# Minibinder against Salibacterium S-adenosylmethionine decarboxylase proenzyme

Target (possibly a single domain of the protein): MEYTTEGTHDIADFWGCSFSLLNDEHQLTTYIKEAAAKAGADVLSVQSHHFDPQGVTVLAMLSESHMSIHTYPEKGFCGIDCYTCGASIDSGAAVAHLKACLAPSGIQRRLLNRGTGDIVESEGVS

Starting binder: GRPLSPEEQKRELERRLREQKPEDLAFVAKFDPKVDVNNLDSLLAAAREMTGSDDPEVRDVAARLYDAPNAFEAEQRALANQ

Predicted structure:
């Protein structure tokens, strides 16, 4: 088995999402499991929490690291991060799935490569 | 046009709510008679209380009251990036 410290960190801010979708813990958990599957990642476990009076965090532990979403329904905003260590993981497919599900009207996204001696942003995301 | 100031954005959003969501504003006034339905800050303070309600109708109104300013803010961010 070959181990490498190399990985990618795909981070995305979604703006303009609906309050109801961002406040729905069960639906968000379903979406993140689907997104992980689209990325080709195996989900080991999922933890979630609905905050009072609103807001959701979902953490998915993957065989290859993690995926998470943190929502601010009152702002129409969520922060998404996907840290994967496998060359076969397509985090872009996961983000695209979440985009289709949450229908943001604005996105900022960065894809970072790490574990090679520097942290370097990949081209081709925005 | 120039970008709207925060105060101009608030007033434009208040105008949009009165034109587009009169039934929701009437609902909020019935739910909380002390609310000023013409003032966004007052509306959002009432909406915050409504999001914790056990009544899904109340929660749905609150969600719609948040959706309008959130959509407006997203529009402003998109224009600023052009």
């Amino acid at each position: 088995m070959e181990y490498t410290t190399e990985g990618t960190h795909d981070i995305a801010d979604f703006w303009g999402c609906s309050f109801s979708l961002l406040n729905d813990e069960h639906q968000l958990t379903t979406y993140i499991k689907e997104a992980a599957a689209k990325a080709g990642a195996d989900v080991l476990s999922v933890q979630s929490h609905h905050f009072d009076p609103q807001g959701v965090t979902v953490l998915a532990m993957l065989s290859e690291s993690h995926m998470s979403i943190h929502t601010y329904p009152e702002k129409g905003f969520c922060g998404i991060d996907c840290y994967t260590c496998g060359a076969s993981i397509d985090s872009g497919a996961a983000v695209a799935h979440l985009k289709a599900c949450l229908a943001p009207s604005g996105i900022q996204r960065r894809l970072l490569n790490r574990g090679t001696g520097d942290i370097v942003e990949s081209e081709g995301v925005s | 046009g120039r970008p709207l100031s925060p105060e101009e954005q608030k007033r434009e959003l208040e105008r949009r709510l009165r034109e587009q969501k009169p039934e929701d504003l009437a609902f909020v006034a019935k739910f909380d008679p002390k609310v000023d339905v013409n003032n966004l800050d007052s509306l959002l303070a009432a909406a915050r209380e409504m999001t914790g309600s056990d009544d899904p109708e109340v929660r749905d109104v609150a969600a719609r009251l948040y959706d309008a300013p959130n959509a407006f803010e997203a529009e402003q961010r998109a224009l600023a990036n052009q």

All structures and binding outcomes here were predicted by computation, and none was observed in an experiment.

## 1. D67F

D67, in the binder's helix 4, rested against target S18 and hydrogen-bonded to the backbone of target F19. The D67F mutant was compared with the incumbent, here the starting design, and its predicted binding was judged far worse. It could not be placed reliably on the target. Phenylalanine cannot accept that hydrogen bond, and its ring may also have been too large.

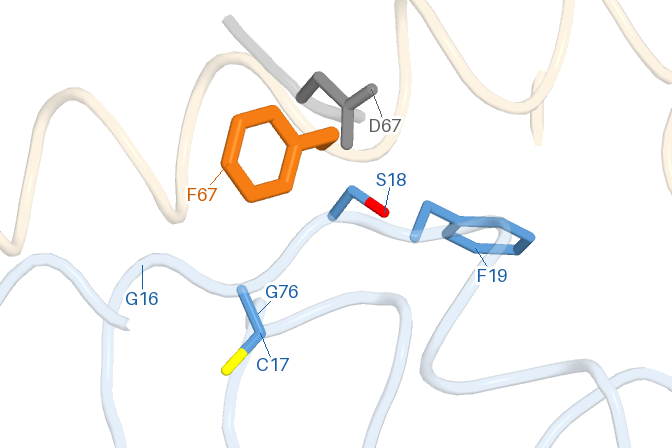
D67F overlaid on the earlier pose near target S18 and F19, with the old side chain gray, the new one orange and target residues blue. Dashes in these pictures mark polar contacts in a single prediction; the text follows the consensus of the predictions, so the two can differ.

## 2. Y66F

Binder Y66, also in helix 4, lay against target F19 and E74. Changing it to phenylalanine made the predicted hold on the target much looser, and no dependable pose emerged. Only the hydroxyl was removed, so that group appeared to matter, although the modelled contacts did not show why.

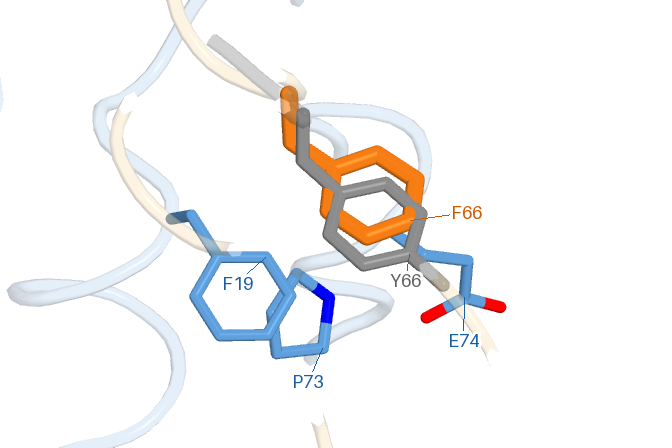
Y66F beside target F19, P73 and E74.

## 3. R48F and A63Y

Binder R48, in helix 3, grazed target P53, while A63 in helix 4 sat against target F19. With R48F and A63Y together, the computed hold loosened. The mutant's placement was uncertain. A tyrosine may have crowded F19, but the two changes could not be separated.

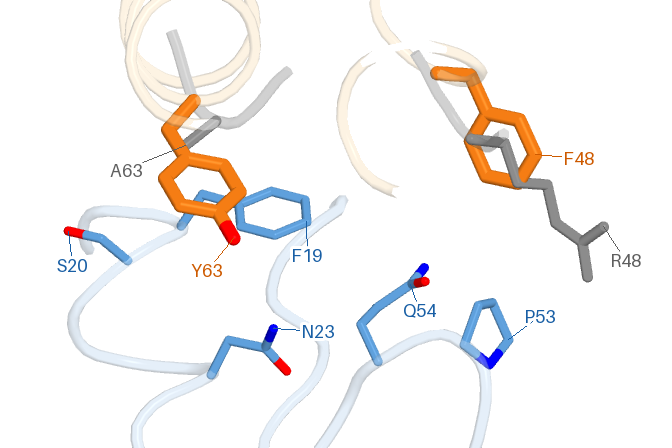
R48F and A63Y near target F19, S20 and P53.

## 4. N70Q and R77Q

Binder N70 hydrogen-bonded to the backbone of target P73 and E74 and leaned on K75 and G76. Binder R77, further along helix 4, lay on target W15. Against the incumbent, the double glutamine mutant's predicted binding was far inferior, with no trustworthy pose. The longer amide at 70 may have overshot its partners, or the shorter side chain at 77 may have covered W15 poorly.

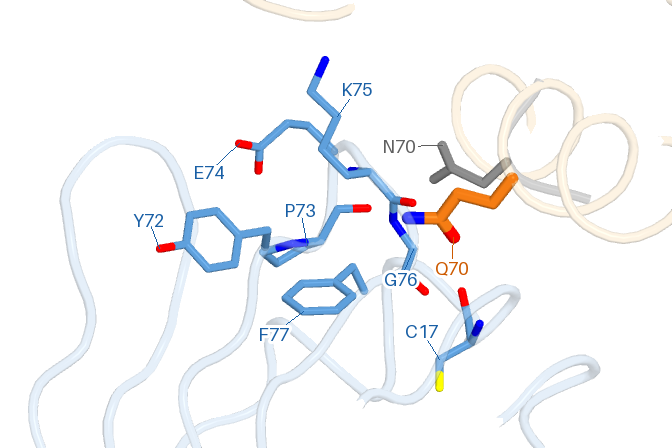
N70Q overlaid on the earlier pose beside target P73, E74, K75 and G76.

## 5. A63V

This change added two methyl groups to binder A63, which touched target F19. The A63V form was predicted to perform worse than the incumbent, and it found no convincing pose. The space beside F19 probably had little room for a branched side chain, and valine also suits a helix less well than alanine.

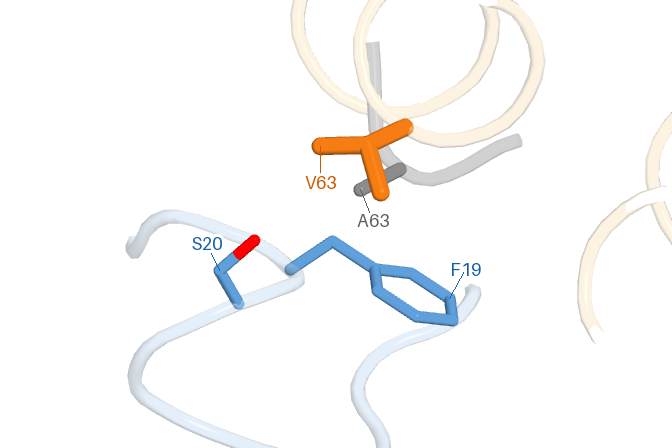
A63V next to target F19 and S20.

## 6. T51V

Binder T51, in helix 3, was in contact with target F19. When T51V was compared with the incumbent, its computed binding was judged better, and it became the new incumbent. V51 kept the F19 contact and also met target P53. Valine is shaped like threonine but has a methyl in place of the hydroxyl, which likely suited these two nonpolar rings.

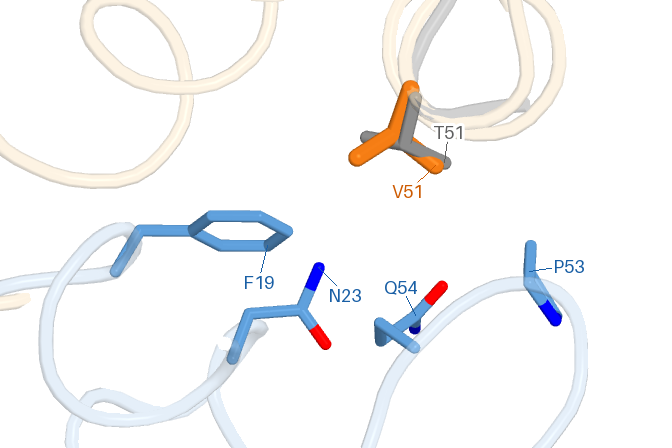
T51V near target F19 and P53.

## 7. R48Y

This mutant put tyrosine at binder R48, which only brushed target P53. The predicted hold was neither appreciably tighter nor looser, and the change was not kept. Y48 did settle against P53, as aromatic rings often do with proline, but the closer contact brought no clear benefit.

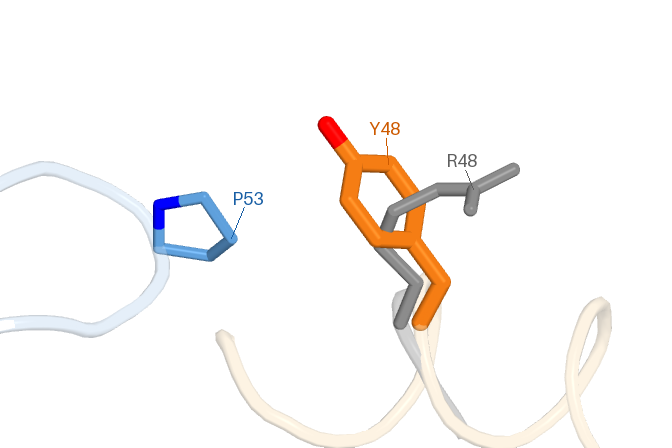
R48Y beside target P53.

## 8. A63R and Y66F

Binder A63 and Y66 both touched target F19, and Y66 also reached E74. With A63R and Y66F, the modelled hold loosened sharply, leaving no reliable pose. Y66F alone had already had a similar effect, so the result said little about arginine at 63, except that it provided no rescue.

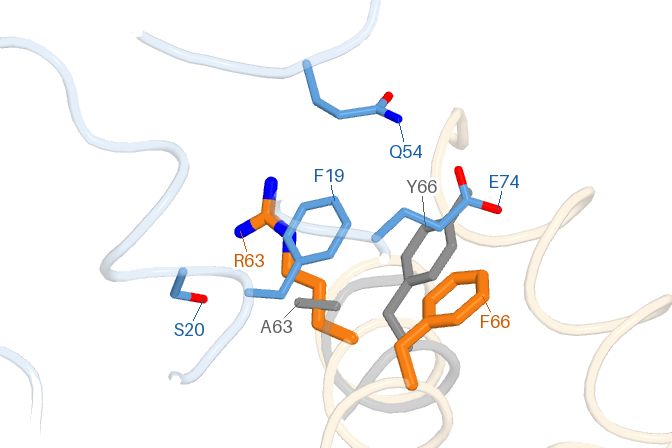
A63R and Y66F near target F19, S20 and E74.

## 9. D60E

Binder D60, in helix 4, had no lasting contact with the target. Set against the incumbent, D60E was essentially indistinguishable in predicted binding and was dropped. E60 made no lasting contact either, so a longer side chain of the same charge apparently altered little.

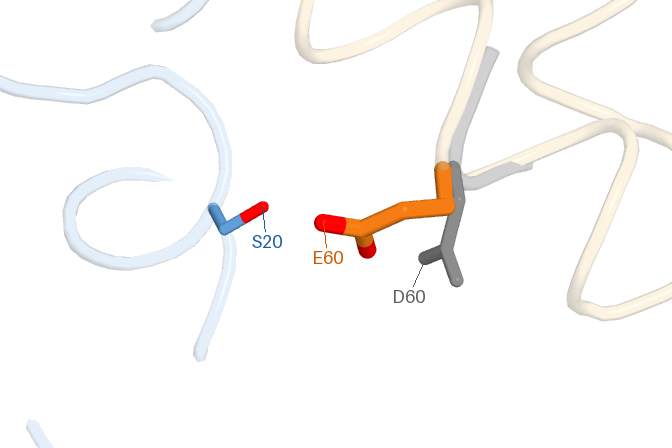
D60E with target S20 nearby.

## 10. N70D

In the incumbent, binder N70 hydrogen-bonded to the backbone of target P73 and rested on K75 and G76. The N70D form was predicted to perform far worse, and its position on the target was unresolved. Aspartate matches asparagine in size but lacks the amide NH2 that can donate to a backbone carbonyl. Losing that donor, and adding negative charge near target E74, were plausible causes.

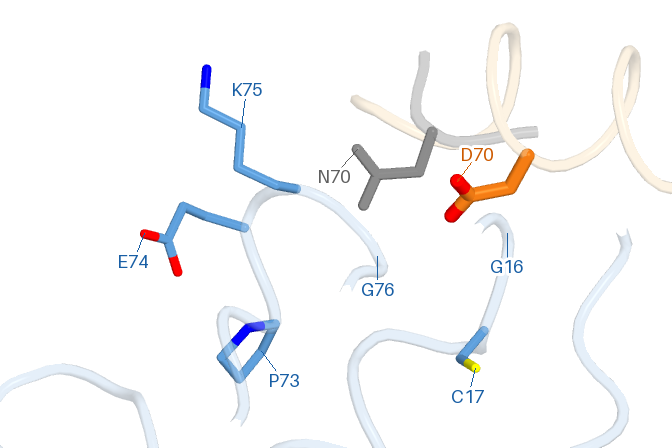
N70D overlaid on the earlier pose near target P73, E74, K75 and G76.

## 11. P69K

Binder P69, in helix 4, made no steady contact with the target. P69K was compared with the incumbent, and its predicted binding was judged far better, so it was carried forward alongside T51V. K69 hydrogen-bonded to the backbone of target E74, and binder R48 now packed against target P53. The new bond probably helped, as may a positive charge near E74 and the removal of a proline from the helix.

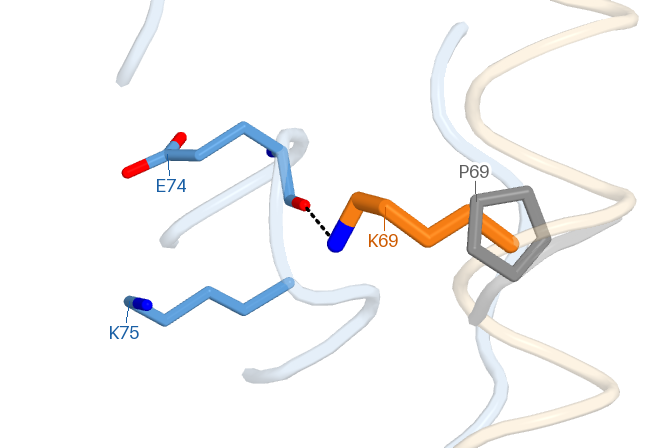
P69K beside target E74 and K75.

## 12. K69I

Isoleucine replaced binder K69, the residue bonded to the backbone of target E74. The computed hold became looser, and lysine stayed. I69 had no persistent target contact. Since neither residue was proline, the comparison suggested that lysine contributed through its own side chain, beyond any relief of helix strain.

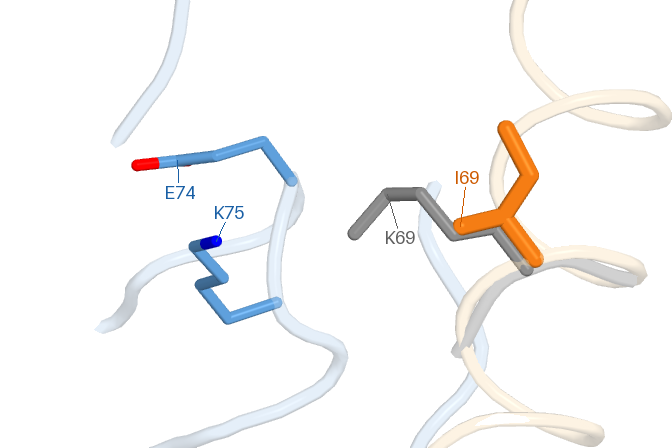
K69I near target E74 and K75.

## 13. K34G and D54K

Binder K34 and D54 lay in loops, neither in regular contact with the target. With K34G and D54K, the predicted hold was about unchanged, and the pair was not retained. The new residues also stayed clear of the target, which probably explained the lack of effect.

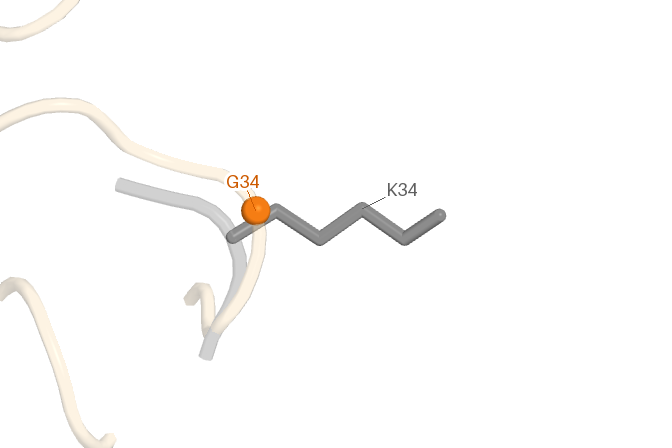
K34G, with no target residue close enough to be drawn.

## 14. V51M and D67Y

Binder V51 sat against target F19 and P53, and D67 hydrogen-bonded to the F19 backbone. The mutant carrying V51M and D67Y was far inferior to the incumbent in predicted binding and had no credible pose. Given the earlier D67F result, a ring at 67 could have accounted for this, leaving the effect of methionine at 51 unknown.

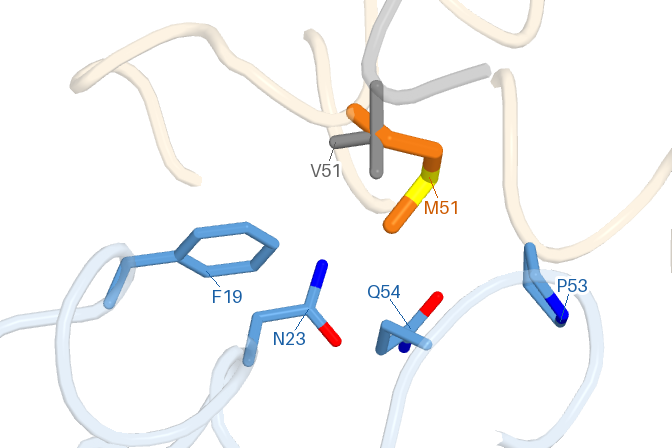
V51M near target F19, N23 and P53.

## 15. D67E

This change lengthened binder D67, the partner of the target F19 backbone, by one methylene while keeping its charge. The D67E form was predicted to perform far worse than the incumbent. Yet E67 hydrogen-bonded to target S18 and to the backbone of F19 and S20, and it packed against S18 and F19. These contacts did not explain the loss. One possibility was that the longer side chain made them only at the cost of strain or a poorer fit elsewhere.

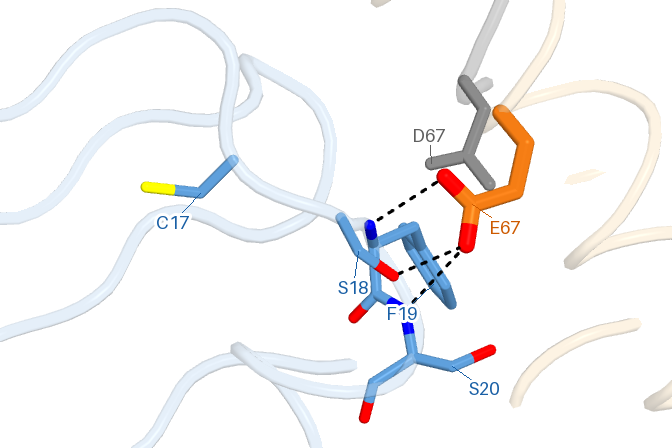
D67E beside target S18, F19 and S20.

## 16. D67V

Valine, compact and nonpolar, replaced binder D67 at its hydrogen bond to the target F19 backbone. Compared with the incumbent, the mutant's modelled binding was judged far worse, and it could not be positioned with confidence. Together with the other substitutions at 67, this suggested that the site needed both aspartate's carboxylate and its short reach.

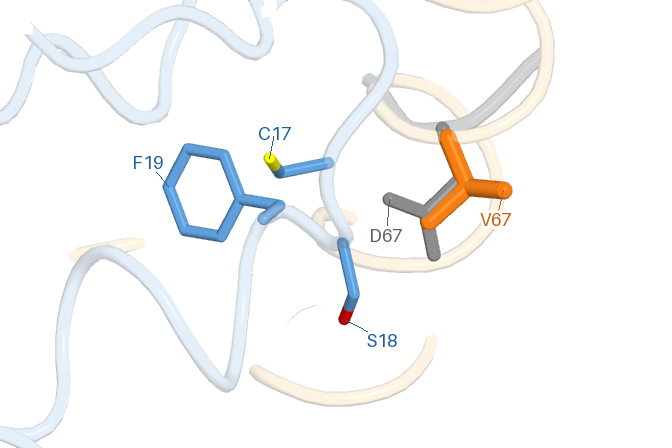
D67V overlaid on the earlier pose near target C17, S18 and F19.

## 17. A47L and V58A

Binder A47 in helix 3 and V58 in helix 4 had no sustained contact with the target. The combined effect of A47L and V58A was a tighter predicted hold, and both were kept. Neither new residue made steady target contact, so the interface offered no explanation. The pair may have improved the binder's internal packing, but neither change was tested alone.

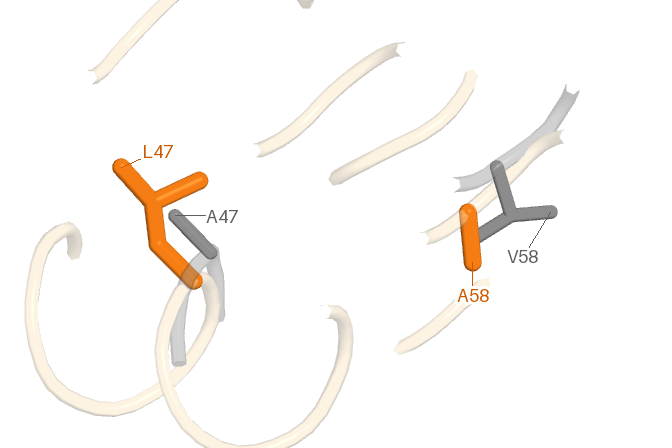
A47L and V58A, with no target residue close enough to be drawn.

## Final design

The best design carried A47L, T51V, V58A and P69K. It was predicted to bind far better than the starting binder, with a confidently modelled interface.

Final binder: GRPLSPEEQKRELERRLREQKPEDLAFVAKFDPKVDVNNLDSLLAALREMVGSDDPEARDVAARLYDAKNAFEAEQRALANQ

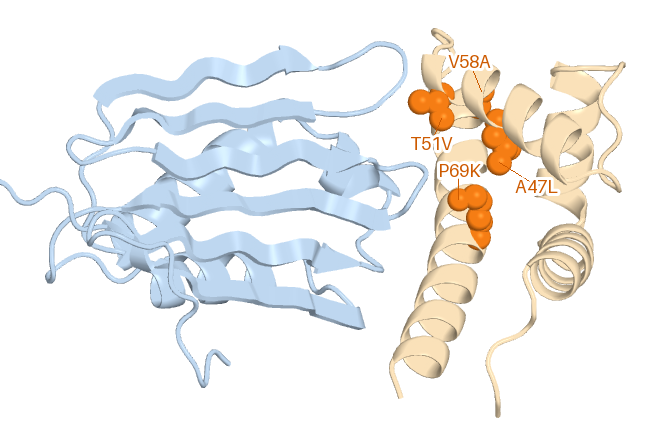
The whole final complex, with the target pale blue, the binder pale orange and side chains that differ from the start as orange spheres.

## What the predictions favored

Target F19 was the center of the interface. The predictions favored surrounding it with a nonpolar valine at binder position 51, a small alanine at 63 and a tyrosine at 66, while aspartate at 67 bonded to its backbone. At the target's P73 to G76 loop, they favored hydrogen-bond donors: lysine at binder 69 for the E74 backbone and asparagine at 70 for the P73 backbone.

Binder R48 and V51 covered target P53, and tyrosine was tolerated at 48 before P69K was introduced. Binder R77 covered target W15, though its importance was never isolated. Leucine at 47 and alanine at 58 were favored as a pair, without steady target contact.

The changes to avoid, according to the predictions, were added bulk at binder 63, loss of the Y66 hydroxyl, proline or isoleucine at 69, aspartate at 70 and every replacement tried for D67. Even conservative swaps at 66, 67 and 70 were heavily penalized, and extra contacts alone did not guarantee better predicted binding.